# Editing a minibinder against a bacterial SnoaL-like domain-containing protein

The target is a bacterial SnoaL-like domain-containing protein.

Target sequence: MVLTPKQMDDKMDQHFAFEGNDDVDGVLATLTDDVDHDIVGWPFGPSRGREGARRFYETMFVDLADSTVRCVKRLYGPNFMVDESIWSGKAPGRPFGLEGRNRPLEFRLLHVLEFAESGDIKRENVWIDLAAIMQQLPQD

Starting binder sequence: LAERVQELLKEAKEFLNDEDVSIEEVKKLAEEFRKIRKKLPPKRKILIMQVNIGIIALEDKIEELEKR

The two are predicted to dock like this:
Amino acid sequence: MVLTPKQMDDKMDQHFAFEGNDDVDGVLATLTDDVDHDIVGWPFGPSRGREGARRFYETMFVDLADSTVRCVKRLYGPNFMVDESIWSGKAPGRPFGLEGRNRPLEFRLLHVLEFAESGDIKRENVWIDLAAIMQQLPQD
Amino acid sequence: LAERVQELLKEAKEFLNDEDVSIEEVKKLAEEFRKIRKKLPPKRKILIMQVNIGIIALEDKIEELEKR
Repeated sequence: MVLTPKQMDDKMDQHFAFEGNDDVDGVLATLTDDVDHDIVGWPFGPSRGREGARRFYETMFVDLADSTVRCVKRLYGPNFMVDESIWSGKAPGRPFGLEGRNRPLEFRLLHVLEFAESGDIKRENVWIDLAAIMQQLPQD
Repeated sequence: LAERVQELLKEAKEFLNDEDVSIEEVKKLAEEFRKIRKKLPPKRKILIMQVNIGIIALEDKIEELEKR
């Protein structure tokens, strides 16, 4: 079954909403069991399965807080979407190993999402503006 | 130094995915990360980030294993 743009939007909006509420189980429920979770630049590389994604989200929700994600643009193809967004919030923890010291943080994101016929996300590929993060979180 | 960091990250990934790894092995790897962290010049910001992520992940793994 080929998903409509609205179906893909609804799933991705649900995914972002769970992230905004620090709801790990909710986020994982939007993913397939065998999800390919690929945060570009993550030093451990991509992971396969919900458990690998769980560890990432648990870390992210400790490190980042008060998040909002503002959609800039979405582009669609057959069962895939590209979402360009801006994340804003604070860094109480250590995002990407950088001491956040509860400083405000804003950075651009790009998601390339592939969807299973169920509507769940089977591949989440994320590109982040790491240079912006490093500039906003200088380390002594 | 960069090659050593990549070696440590590869080993850390294997340990993080191993449900049966010994706590003592994970602690030894975390200490190797800490040793190399002390040798990194402050300019090597990406390497410092990678090492810090490794340390954090291994510390979390140790805590997870200790709860068993």

Every structure here, and every gain, loss or lack of change in binding, is computed rather than measured.

## Design 1: K28R/A57H/D60M

Provided K28R/A57H/D60M is present, the binder's hold on the target is predicted to tighten greatly. On helix 3, A57 reaches only target F44, whereas the larger histidine ring also meets W42 and T59. M60 just grazes target T59, and position 28, on helix 2, makes no lasting contact before or after. The histidine's added packing is the likeliest explanation, though the edits are not separated. All three carry forward in the best design so far.

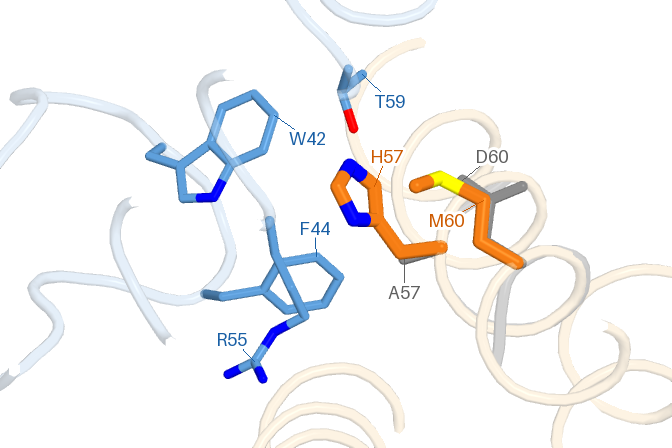
A57H and D60M beside target W42, F44, R55 and T59, with old side chains gray, new ones orange and target residues blue. Here and below, any dashes link polar atoms that lie close in one sampled model; only those that persist from model to model count as bonds in the text.

## Design 2: N17D/K45P/Q50A

With N17D/K45P/Q50A, the modelled binder appears to bind less tightly, and the edits are dropped. On helix 1, D17 turns a hydrogen bond to target R55 into a salt bridge. On helix 3, P45 and A50 still touch target M134 and P43, respectively. These contacts do not explain the loss, although proline may disturb the local backbone.

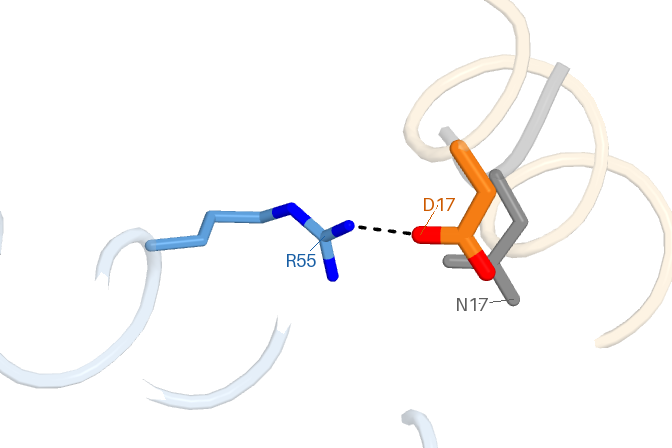
N17D beside target R55.

## Design 3: M49V/I56V

The M49V/I56V pair sharply reduces predicted affinity and is not kept. Beforehand, binder M49 lies against a hydrophobic patch of target F96, L98, L130 and M134, and I56 rests on target R94. The edited binder cannot be placed reliably, so its contacts are unknown. Two valines, with their modest helix propensity, may suit helix 3 poorly.

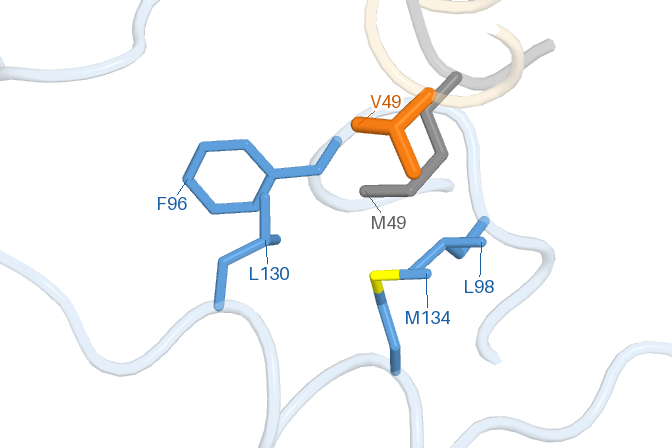
M49V with target F96, L98, L130 and M134.

## Design 4: L9N/I46D/M60L

L9N/I46D/M60L raises a flag for a large predicted loss of affinity. On helix 1, N9 keeps the leucine's contact with target P43 but loses F44, while D46 on helix 3 gives up target M134. Binder L60 brushes target T59 much as methionine does. Elsewhere, binder K13 loses its hydrogen bond to target P46. Putting polar groups in place of hydrophobic packing plausibly contributes, and the edits are discarded.

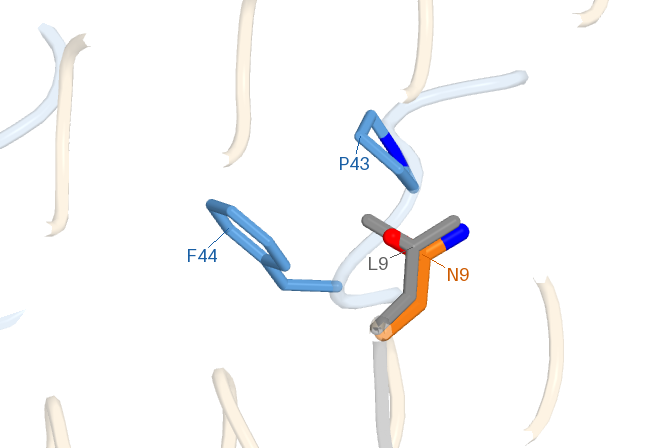
L9N beside target P43 and F44.

## Design 5: A12S/K13R/I46R

The A12S/K13R/I46R variant shows much weaker computed binding and is set aside. On helix 1, S12 packs against target F44, and R13 preserves the lysine's hydrogen bonds to the target backbone at F44 and P46. However, binder R46 only skims target L130 and M134, where isoleucine sits firmly on M134. Target R55 also loses its hydrogen bond from binder N17 and has the like-charged binder K61 nearby. Either region could account for the decline.

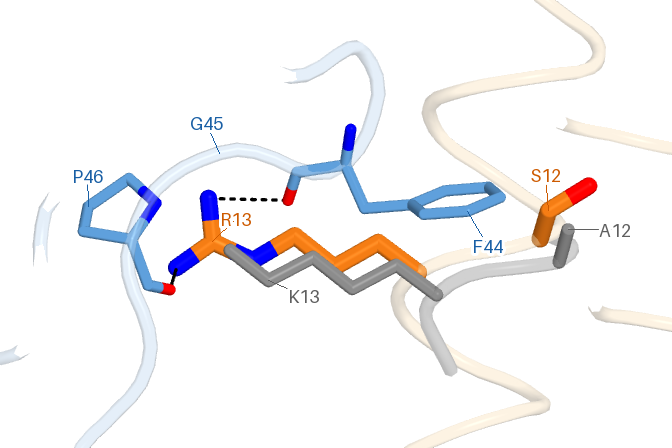
K13R and A12S along target F44, G45 and P46.

## Design 6: K13T/H57L

Predicted affinity after K13T/H57L is greatly reduced, so neither edit stays. No dependable bound arrangement emerges. Threonine is probably too short to reproduce the lysine's hydrogen bonds to the target backbone, and leucine may fit less well than histidine against target W42, F44 and T59.

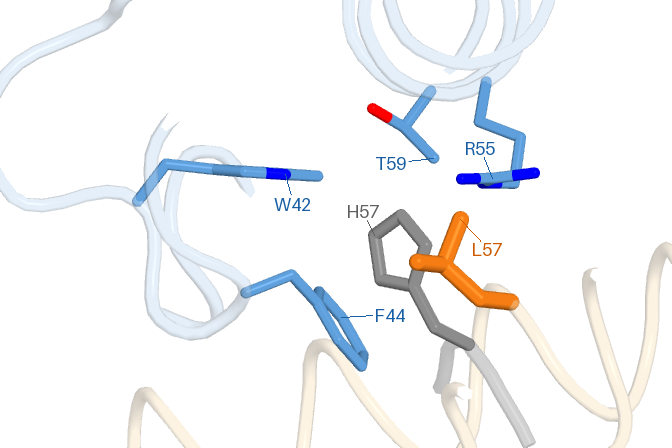
H57L with target W42, F44, R55 and T59.

## Design 7: K13I/L16W

Once K13I/L16W is present, the binder's hold is expected to loosen considerably. I13 lies against target P43 and F44, but its side chain cannot donate the lysine's hydrogen bonds. W16, also on helix 1, keeps target F44 and adds R55, yet binder L9 comes away from the target and N17 loses its hydrogen bond. The new contacts, including a salt bridge from binder E64 to target R55, apparently fail to compensate. Design 1 remains the best design so far.

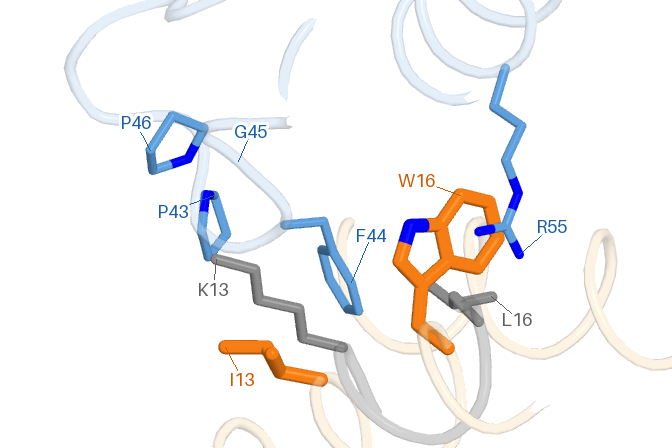
K13I and L16W with target P43, F44, G45, P46 and R55.

## Design 8: M49A/I56D

With M49A/I56D, the binder is predicted to bind more tightly, and this becomes the best design so far. Where I56 simply leans on target R94, D56 forms a salt bridge with it. The small A49 touches target G97 and L98 but no longer reaches F96, L130 or M134. Nearby, binder N52 gains packing with target R94, and H57 gains a hydrogen bond to target T59. The new charge pair may outweigh the lost methionine contacts, though this design alone cannot show that.

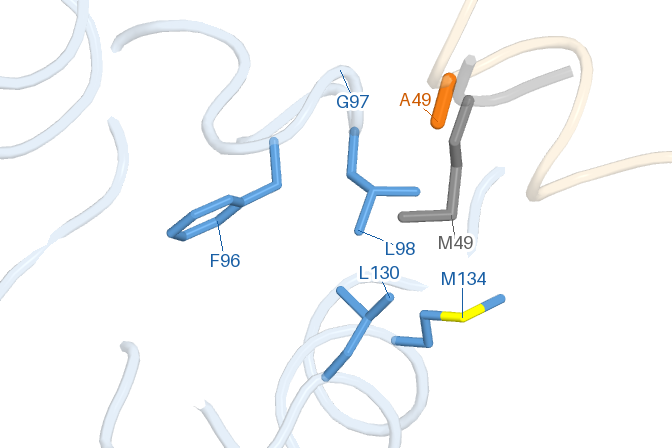
M49A with target F96, G97, L98, L130 and M134.

## Design 9: L16Q/I53V

The L16Q/I53V pair is roughly neutral for predicted affinity and is not adopted. Binder L16 by now contacts both F44 and R55 of the target; glutamine keeps the packing and backbone hydrogen bond with R55 but loses F44, which binder A12 now meets more closely. On helix 3, V53 retains target W42, P43, F44 and F96, giving up only G97. The central hydrophobic packing thus seems to survive.

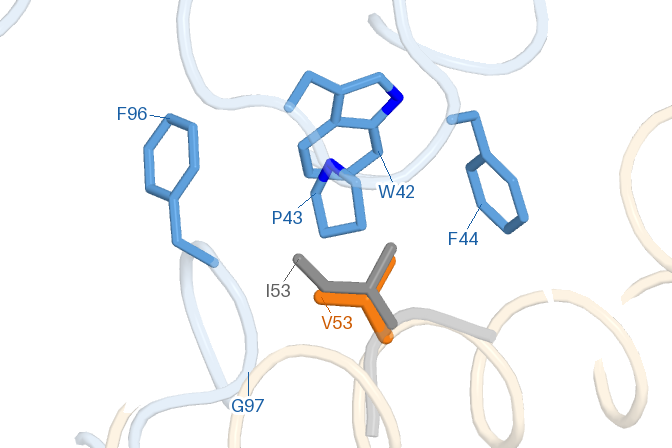
I53V among target W42, P43, F44, F96 and G97.

## Design 10: L9Y/A12D

The flag on L9Y/A12D is a steep drop in predicted affinity, and the edits go no further. There is no trustworthy model of this complex. Beforehand, binder L9 sits on target P43 and F44, with A12 at the edge of F44. Tyrosine may be too bulky there, and aspartate would put a charge beside an aromatic ring.

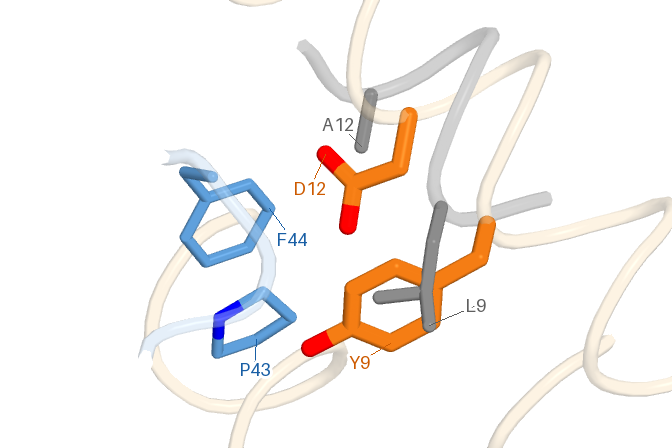
L9Y and A12D beside target P43 and F44.

## Design 11: I53L/M60L

The I53L/M60L variant shows far weaker predicted binding, leaving design 8 in place. L53 touches the same target residues as isoleucine, while position 60 trades packing on target E58 for a glancing contact with T59. Binder K13 now hydrogen bonds to the target backbone at G45 instead of F44 and P46, and binder Q50 loses target P43. A change in side-chain shape may shift how the helices sit, but either leucine could be responsible.

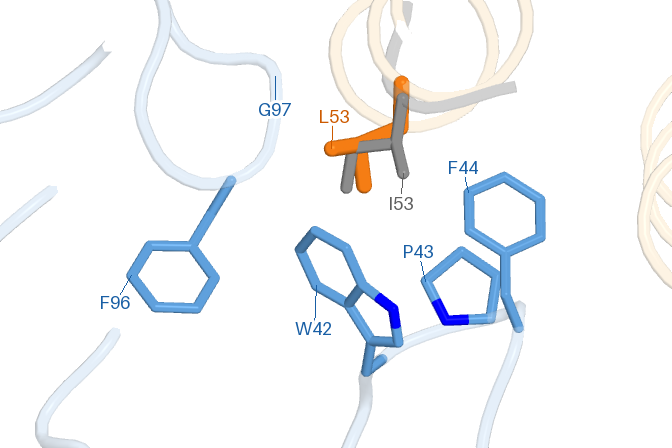
I53L among target W42, P43, F44, F96 and G97.

## Design 12: A2E/A49M

Computed affinity after A2E/A49M is improved, and both edits enter the best design so far. The restored methionine keeps target G97 and L98 and recovers F96, L130 and M134, while binder K45 returns to target M134. Position 2, on helix 1, has no stable target contact in either form. Covering the hydrophobic patch is therefore the likelier cause, which suggests that design 8 gains despite its alanine.

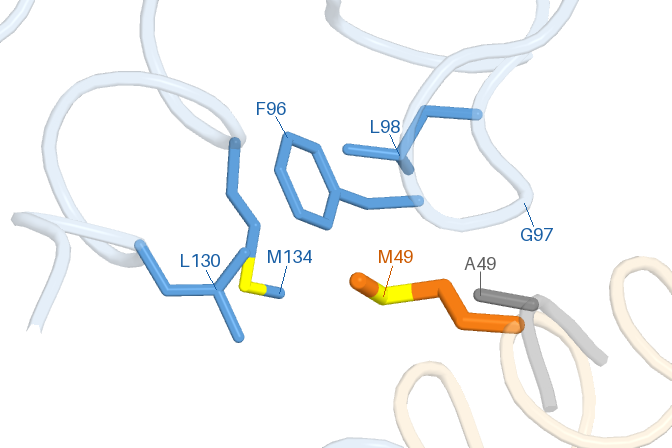
A49M with target F96, G97, L98, L130 and M134.

## Design 13: M49A/H57T

Provided M49A/H57T is present, the binder's hold is predicted to loosen. A49 again reaches only target G97 and L98. T57 keeps target F44 but loses the histidine's contacts with W42 and T59, including the hydrogen bond. Both smaller side chains cover less of the target, so both may contribute, and neither is kept.

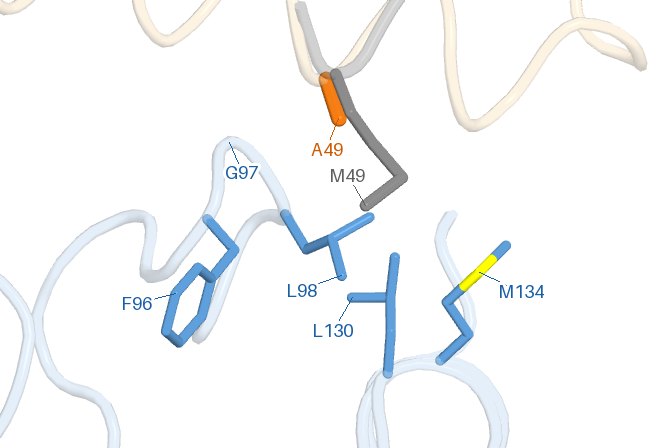
M49A beside target F96, G97, L98, L130 and M134.

## Design 14: I53V/E64L

With I53V/E64L, the modelled binder appears to bind about as tightly, and the best design so far stands. V53 meets target W42, P43, F44 and F96, just as isoleucine does. Position 64, near the end of helix 3, makes no persistent contact either way. As in design 9, a smaller beta-branched side chain seems adequate at binder position 53.

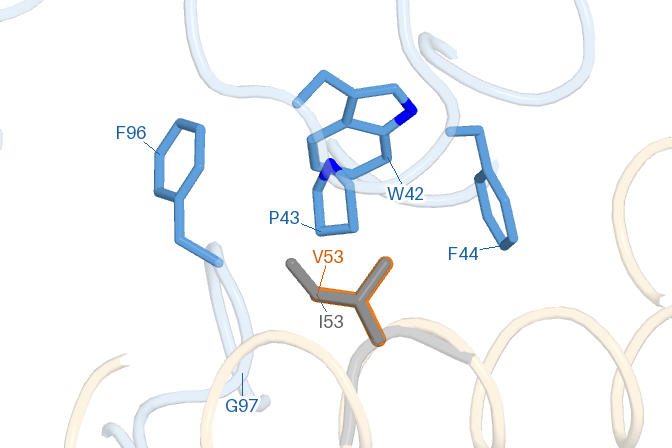
I53V beside target W42, P43, F44, F96 and G97.

## Design 15: N17D/H57N

The N17D/H57N pair is essentially neutral with respect to predicted affinity and is not carried forward. D17 again exchanges a hydrogen bond for a salt bridge with target R55. N57 packs less widely than histidine but keeps target F44 and the hydrogen bond to T59. Threonine lacks that bond in design 13, so retaining it may help here.

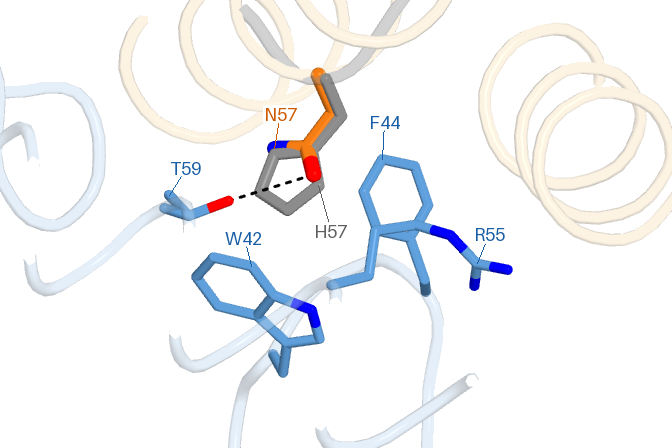
H57N with target W42, F44, R55 and T59.

## Design 16: M49P/Q50A

M49P/Q50A is flagged for a predicted loss of affinity and is dropped. P49 reaches only target G97 and L98, and binder K45 and I46 both leave target M134. Binder R37 also comes near the like-charged target R94, while A50 keeps the glutamine's contact with target P43. Proline probably distorts helix 3 as well as removing packing, though a cost from Q50A, also present in design 2, cannot be excluded.

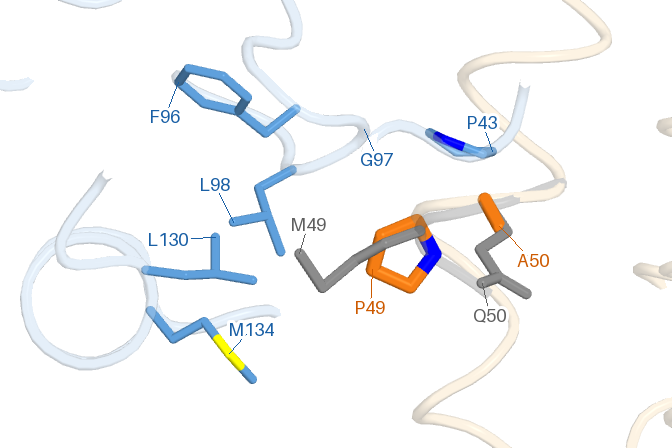
M49P and Q50A with target P43, F96, G97, L98, L130 and M134.

## The final design: A2E/K28R/I56D/A57H/D60M

Design 12 is the best overall, with a confidently modelled interface and much stronger predicted binding than the starting binder.

Final sequence: LEERVQELLKEAKEFLNDEDVSIEEVKRLAEEFRKIRKKLPPKRKILIMQVNIGIDHLEMKIEELEKR

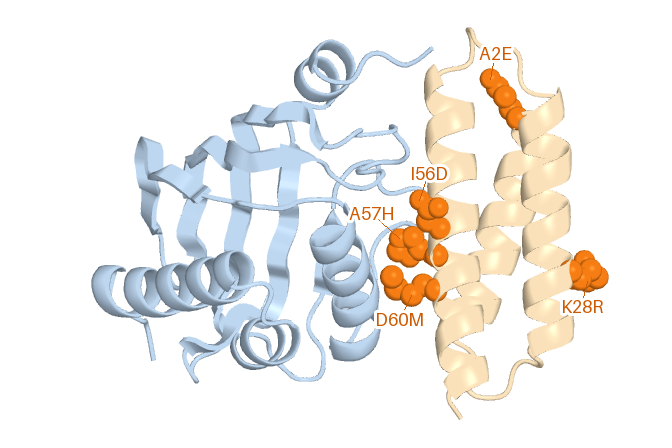
The final complex, with the target pale blue, the binder pale orange and side chains that differ from the start as orange spheres.

## What this target wants from a binder

The predictions favor a hydrophobic center bordered by polar contacts, although the edits always come in groups and each position's role is inferred. On binder helix 3, they favor isoleucine or valine at 53 against target W42, P43, F44 and F96, methionine at 49 reaching target F96, L98, L130 and M134, and isoleucine at 46 on target M134. Further along, they favor aspartate at 56 to pair with target R94, and histidine at 57, or perhaps asparagine, to touch target F44 and hydrogen bond to T59. Methionine at 60 lies over target E58 and T59.

On binder helix 1, the preferred designs keep L9 on target P43 and F44, K13 bonded to the target backbone, and asparagine or aspartate at 17 facing target R55.

The changes to avoid are those that accompany weaker predicted binding: proline at binder position 45 or 49, a charge at 46, polar or bulky replacements at 9 and 12, replacement of K13, valines at 49 and 56 together, alanine at 50, and leucine at 53 or 60.